# Nanobody design against a CENP-V/GFA domain-containing protein

The target is a CENP-V/GFA domain-containing protein from leotiomyceta.

Target sequence: MPTNGRCLCGDVKVQITTPISTLSSLVCHCANCKRRSGGVASYAFMVPKEHASITGDNHVNHSDPNTSSGKPMQRSMCSRCGSPVRIIEGHAPDVWCLQYGLFADEVELPRPKLELFRSKACGWVAEVGEDVKETQ

Starting nanobody (both chains are numbered sequentially): EVQLVESGGGLVQPGGSLRLSCVGSGRILNGGIVGWYRQAPGQEPEFLARIIMGTLIFYADSVKGRFTISRDLAKSTVYLQMDYLKPEDTAVYYCNAARFFSKDEAWGQGTQVTVSS

A model of the two together, with the target as the first chain:
């Protein structure tokens, strides 16, 4: 059953065509993920690109050459409301990282499977991932 | 520092099979982004197969159905099973490991695969 999500204003719409429960997912505490998401961590589903789609005239993409990976990262957002939408890590071009918040109130958001850069987490933030990595 | 070592290459007749192994120091192969590439002289590396965070697997169209990537967590090893080999598969084969959201990347020294009729 497909799962639908949207940006804050609704202009950017996303769809995942496989059950959310079958997806890999992550929470990342690195500084760049905090800055990109605007939160104390970033939460995303890792979705094979053939199992997802994004529509909307306000969906804009940015190639970010200053990444912790050293390879350009593709990140996207809604240009009207600013909601972060998708990240494509340069080393994994076939996987879309879709922000958890796009699916708020559409599904019960699951516990993330993988927790990355735990050593960078705010001291008051509890571990939440099923598999926790100090760096990755 | 992380080092990757490929093995299992060699000379094989068309239609034959080989299994390549990639062994990594530390735990780099247990997670992250691990892939197999090949390179013919004077060309850029060609992506073949990738396993991401130990669960998501992708293949290049040129090898789909013939090559299989897998891993053994206990041995810190990633494999590439290559079946129905063709002369066009002749190349040096490399494993590569990278970490999500990190500059860390490692390449092996490579292992030669020669498919000769």
């Amino acid at each position: 059953m497909p799962t639908n999500g949207r940006c804050l204003c609704g202009d950017v719409k996303v769809q995942i065509t496989t059950p959310i429960s079958t997806l890999s997912s992550l929470v990342c505490h690195c500084a760049n993920c905090k800055r990109r998401s605007g939160g104390v961590a970033s939460y995303a589903f890792m979705v094979p690109k053939e199992h997802a789609s994004i529509t909307g005239d306000n969906h804009v993409n940015h190639s970010d050459p200053n990444t912790s990976s050293g390879k350009p990262m593709q990140r996207s957002m809604c240009s009207r409301c600013g909601s972060p939408v998708r990240i494509i890590e340069g080393h994994a071009p076939d996987v879309w990282c879709l922000q958890y918040g796009l699916f708020a109130d559409e599904v019960e958001l699951p516990r993330p499977k993988l927790e990355l850069f735990r050593s960078k987490a705010c001291g008051w933030v509890a571990e939440v991932g099923e598999d926790v990595k100090e760096t990755q | 520092e992380v080092q990757l070592v490929e093995s299992g290459g060699g000379l094989v007749q068309p239609g034959g099979s080989l299994r390549l192994s990639c062994v990594g120091s530390g735990r780099i192969l247990n997670g992250g982004i691990v892939g197999w590439y090949r390179q013919a002289p004077g060309q850029e590396p060609e992506f073949l197969a990738r396993i991401i965070m130990g669960t998501l697997i992708f293949y290049a169209d040129s090898v789909k159905g013939r090559f299989t990537i897998s891993r053994d967590l206990a041995k810190s090893t990633v494999y590439l099973q290559m079946d129905y080999l063709k002369p066009e598969d002749t190349a040096v084969y490399y494993c590569n490991a990278a970490r999500f959201f990190s500059k860390d990347e490692a390449w092996g020294q490579g292992t030669q695969v020669t498919v000769s009729s």

All structures and outcomes here are computed, drawn from predicted complexes assessed at the interface rather than from measurements.

## Variant 1

Problem: How is R50K+F101L predicted to fare against the starting design, the first baseline?

Solution: Far worse, with no reliable pose. In the baseline, CDR2's R50 hydrogen-bonds to the backbone of target H91 and forms a salt bridge with D94, while CDR3's F101 rests against target L26, C28, C33 and M73. Lysine offers fewer hydrogen-bond donors and leucine fills less space, so either could be responsible. The baseline stays.

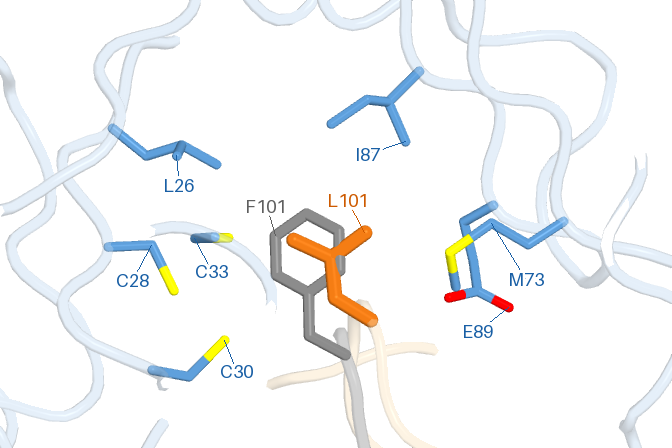
F101L near target L26, C28, C33 and M73, with the old side chain gray, the new one orange and target residues blue. Only one of the repeated predictions is pictured each time, with dashes for its possible hydrogen bonds; only those that persist from model to model count as bonds in the text.

## Variant 2

Problem: Would S102G+K103D hurt predicted binding?

Solution: No, it should help, and it becomes the baseline. Both CDR3 positions have little target contact: residue 102 only brushes the surface, and D103, like K103, uses its backbone to hydrogen-bond to target S68. Nearby, binder F100 gains target L26 and F101 gains C97, although CDR2 loses contacts with target S24 and P48. Glycine's flexibility may let the aromatic rings settle better, but the charge reversal could also contribute.

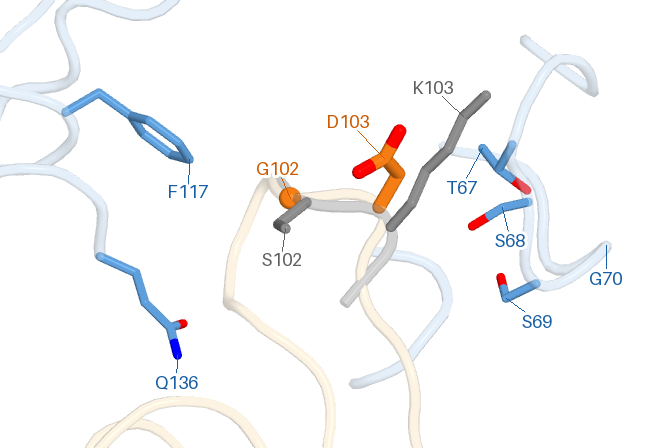
S102G+K103D beside target S68, S69, F117 and Q136.

## Variant 3

Problem: Does I28V+L56M improve predicted binding?

Solution: No, it is roughly neutral, and the baseline stays. CDR1's I28 only grazes target Q136, so valine has little to lose. In CDR2, L56 touches target V95, and the longer methionine also reaches M46 and P48. Added contact need not bring a predicted benefit.

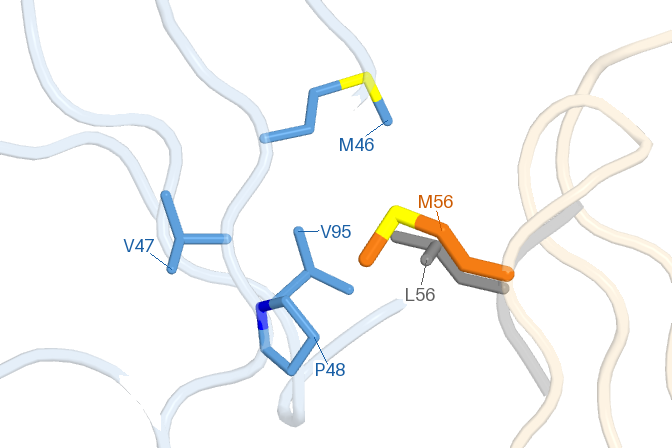
L56M with target M46, P48 and V95.

## Variant 4

Problem: If the binder carried I52L+L56H, would its modelled binding get stronger?

Solution: No, it would weaken sharply, leaving no dependable pose. In the baseline, CDR2's I52 sits against target A92 and V95, and L56 also meets V95. Leucine's different branching may fit poorly, or polar histidine may be unsuited to this hydrophobic surface. Neither is kept.

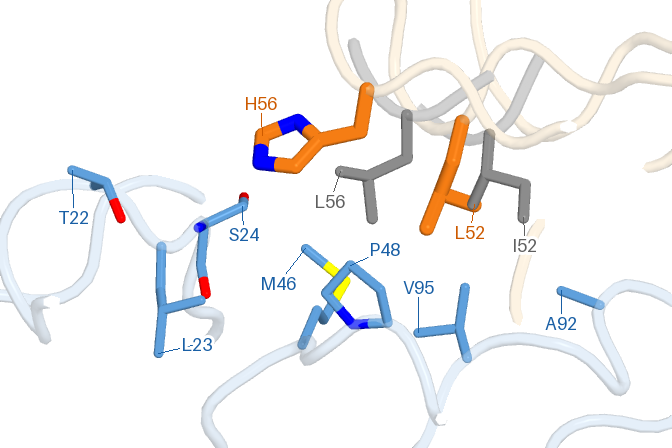
I52L+L56H near target M46, P48, A92 and V95.

## Variant 5

Problem: How is L56W expected to compare with the baseline?

Solution: It fares worse and is dropped. Where leucine touches target V95, tryptophan also covers S24, M46 and P48. Binder F100 and F101 additionally gain target A92 and L116, respectively. These contacts do not explain the decline, though the bulky double ring may fit awkwardly.

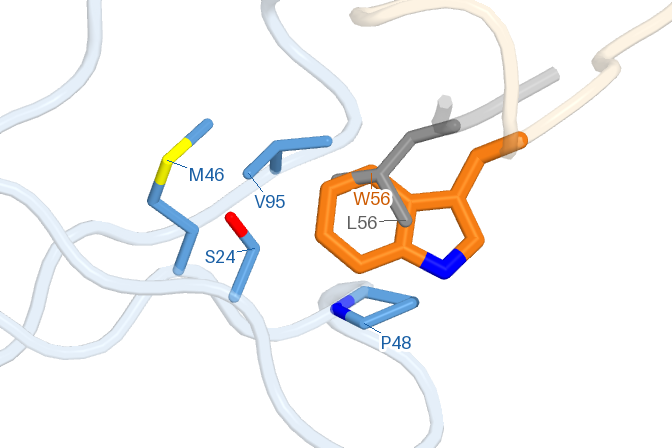
L56W with target S24, M46, P48 and V95.

## Variant 6

Problem: Would G32T+F101L hurt how the binder sticks?

Solution: Yes, it is predicted to hurt, so the baseline stays. Binder F101 fills a pocket lined by target L26, C28, C33, M73, I87, E89 and C97. Leucine retains only C28, M73 and the backbone hydrogen bond to E89, suggesting an underfilled pocket. In CDR1, T32 loses glycine's faint contact with target Q136, and binder E105 loses its salt bridge to target K71.

Because a pose survives with L101 here, R50K looks suspect in variant 1, although the backgrounds differ.

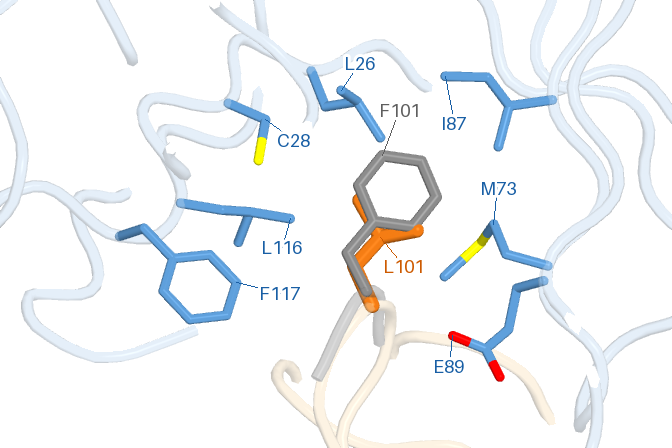
F101L among target L26, C28, M73, I87 and E89.

## Variant 7

Problem: Does F100N+F101K improve predicted binding?

Solution: No, it makes binding far worse, and no trustworthy pose emerges. Baseline F100 lies against target L26, M46, E89 and C97, next to F101 in its pocket. Polar asparagine and charged lysine are probably costly to bury on this largely nonpolar surface. Both phenylalanines stay.

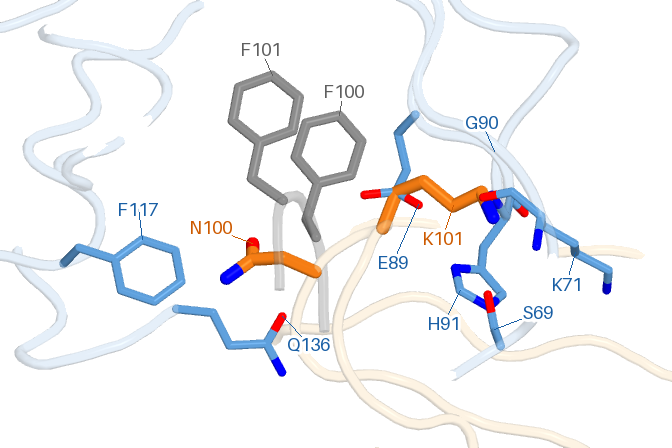
F100N+F101K laid onto the earlier design's pose, near target K71, E89, H91 and F117.

## Variant 8

Problem: With F100I+F101T, would the binder be expected to hold more tightly?

Solution: No, it would weaken instead, and the baseline stays. The pose shifts and the phenylalanines' pocket contacts disappear. Binder I100 makes a backbone hydrogen bond to target H91, while T101 moves to target F117 and Q136, hydrogen-bonding to the latter. Binder I33 and R50 also lose contacts. The new hydrogen bonds apparently cannot make up for two buried rings.

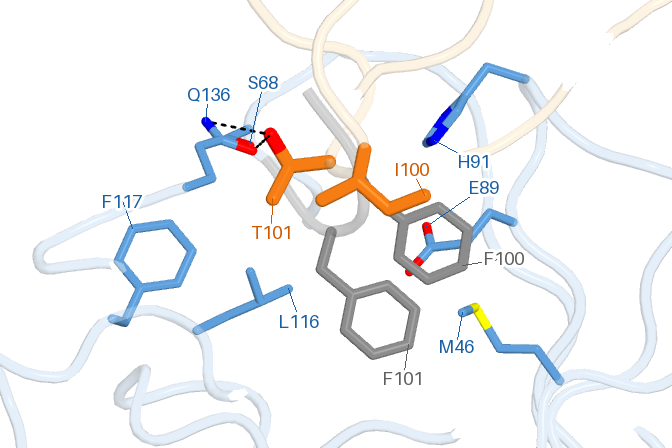
F100I+F101T with target E89, H91, F117 and Q136.

## Variant 9

Problem: How does M53F fare in the prediction?

Solution: It fares better and becomes the baseline. CDR2's M53 touches target M46 and L114, and phenylalanine keeps both while adding L116. A broad, rigid ring plausibly covers this hydrophobic patch more fully. Binder R50 also gains target A92, and the improvement comes despite binder E105 losing its salt bridge to target K71.

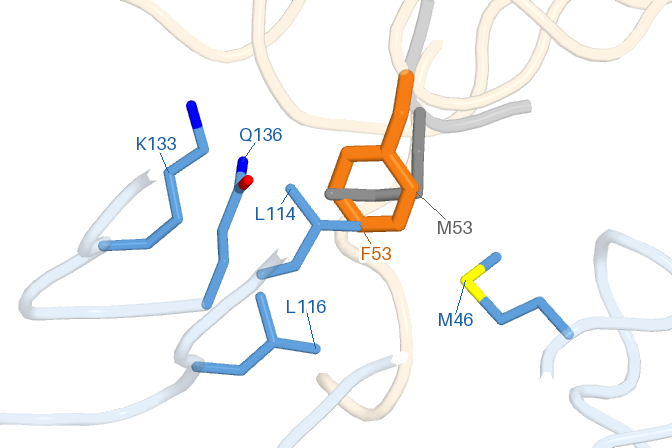
M53F with target M46, L114 and L116.

## Variant 10

Problem: Would G32H+F53Y harm modelled binding?

Solution: Yes, it is predicted to hurt, and is dropped. Binder Y53 keeps target M46 and L114 but trades L116 for S24, K113 and D131. Its hydroxyl may draw the ring toward more polar surroundings. Binder H32 makes no lasting contact, so glycine's slight touch on target Q136 goes. Binder R50 and E105 also lose contacts around target H91. Either replacement could contribute.

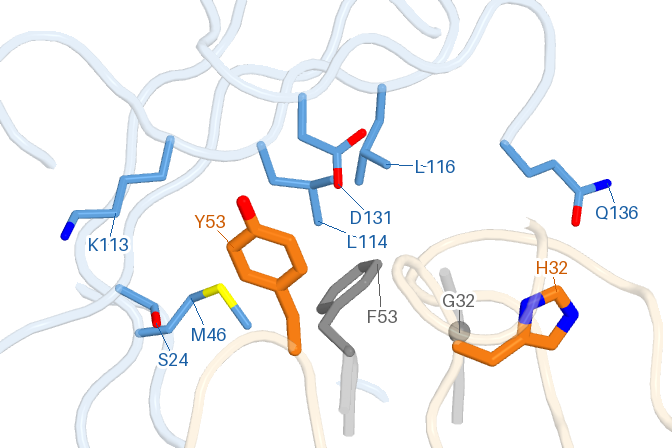
G32H+F53Y with target S24, M46, K113, L114, L116 and D131.

## Variant 11

Problem: Does I33D+F58H strengthen the computed interaction?

Solution: No, it is far worse, with no credible pose. In the baseline, CDR1's I33 nestles against target E89, H91 and A92, and CDR2's F58 against P48, D94 and V95. Aspartate would put a negative charge near target E89, and histidine offers a smaller, more polar ring. Both are plausible liabilities, and neither is kept.

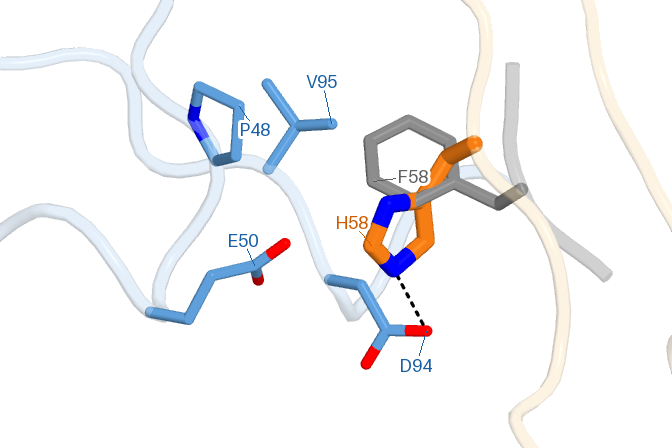
F58H near target P48, E50, D94 and V95.

## Variant 12

Problem: If the binder carried F53V+A98V, would predicted binding get stronger?

Solution: No, it would weaken greatly, so the baseline stays. Binder V53 retains target M46 and L114 but no longer reaches L116. CDR3's V98 touches target H91 as alanine does, yet binder I33 and R50 lose target A92, and R50 loses its packing against H91. Too little bulk at 53, too much at 98, or both could be the cause.

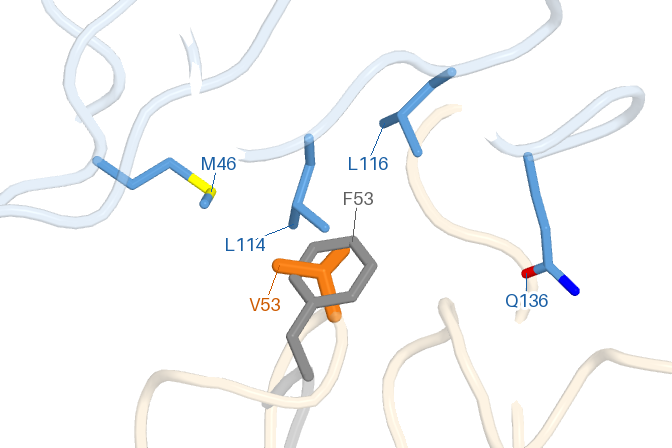
F53V with target M46, L114 and L116.

## Variant 13

Problem: How is G31T+F100W predicted to fare?

Solution: It fares worse and is not carried forward. CDR1's residue 31 only skims the target in either form. Binder W100 keeps phenylalanine's contacts and adds target A92, V95 and L116. However, binder I52 loses A92, F101 loses C97 and R50 loses packing against H91. The larger ring may crowd its neighbors, though losing a flexible glycine could matter too.

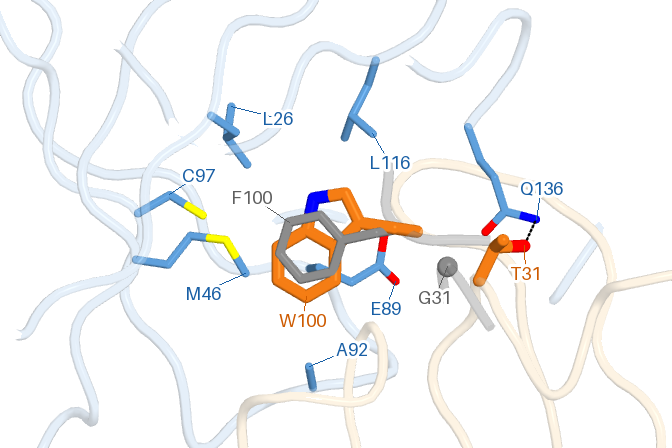
G31T+F100W with target L26, M46, E89, A92, C97 and L116.

## Variant 14

Problem: Would F58W hurt the binder's hold on the target?

Solution: Yes, it is predicted to hurt, so F58 stays. Both rings contact target P48, D94 and V95. The extra bulk brings no new partner, but the contacts alone do not explain the loss.

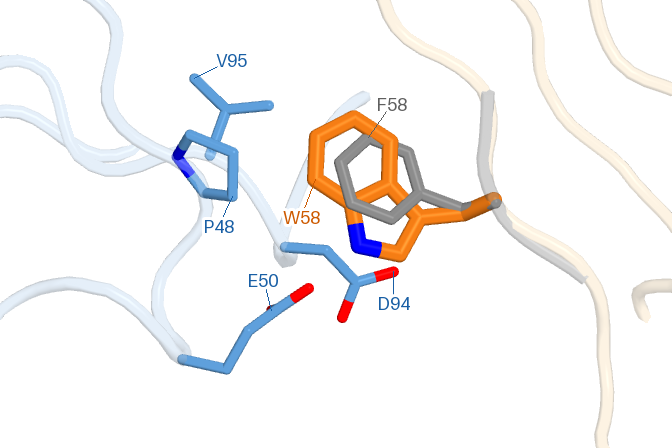
F58W with target P48, D94 and V95.

## Variant 15

Problem: Does L56Y+R99I improve predicted binding?

Solution: Yes, and it becomes the baseline. Binder L56 now only brushes target M46, P48 and V95. Tyrosine lies against target S24, M46 and P48 and hydrogen-bonds to the backbones of S24 and M46. Those bonds, absent with methionine and tryptophan, may be what this site rewards. In CDR3, I99 touches target T135 where arginine touches Q136. Binder T55 gains target S24, while R50 loses packing against H91 and A92. The two replacements' contributions cannot be separated.

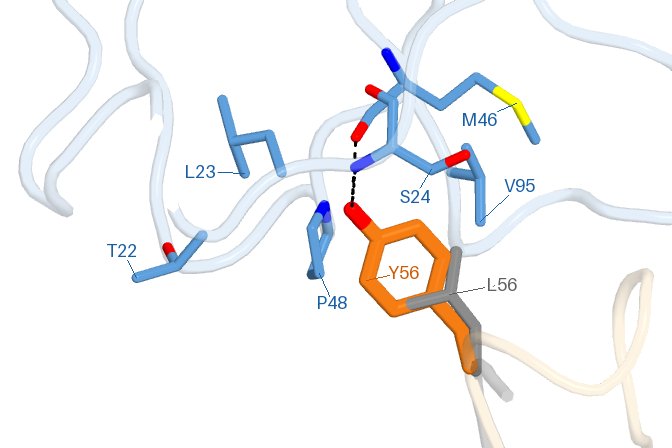
L56Y with target S24, M46, P48 and V95.

## What this target wants

The best design carries M53F+L56Y+R99I+S102G+K103D. It is predicted to bind far better than the start, with a confidently modelled interface.

Final sequence: EVQLVESGGGLVQPGGSLRLSCVGSGRILNGGIVGWYRQAPGQEPEFLARIIFGTYIFYADSVKGRFTISRDLAKSTVYLQMDYLKPEDTAVYYCNAAIFFGDDEAWGQGTQVTVSS

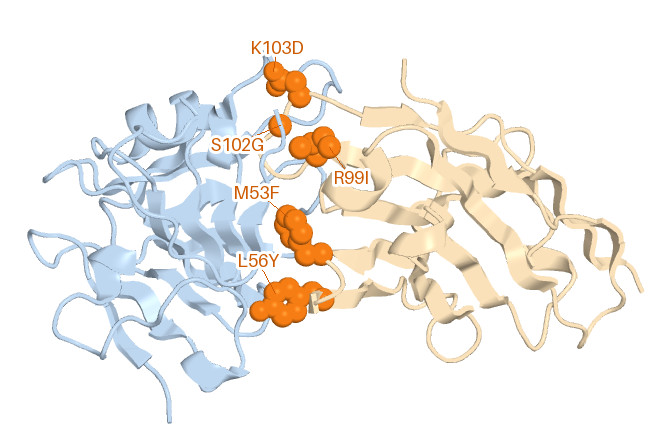
The final complex, with the target pale blue, the binder pale orange and side chains that differ from the start as orange spheres.

In CDR3, the predictions favor phenylalanine at binder positions 100 and 101, filling the surface around target L26, C28, M46, M73 and C97. The G102 and D103 pair may help seat these rings. In CDR2, they favor F53 on target M46, L114 and L116, and F58 on P48, D94 and V95. Y56, introduced alongside I99, combines ring packing with hydrogen bonds to the target backbone.

Around target H91 and A92, the predictions favor keeping hydrophobic I33 and I52, small A98, and R50 with its bond to the H91 backbone, although these binder positions are only changed in pairs.

The predictions disfavor tryptophan at binder positions 56 and 58, and probably 100. Variants with smaller or more polar residues at 53, 58, 100 or 101 also fare worse, as do those replacing G31 or G32, though always with a second replacement present. A close fit appears to matter more than touching additional target residues.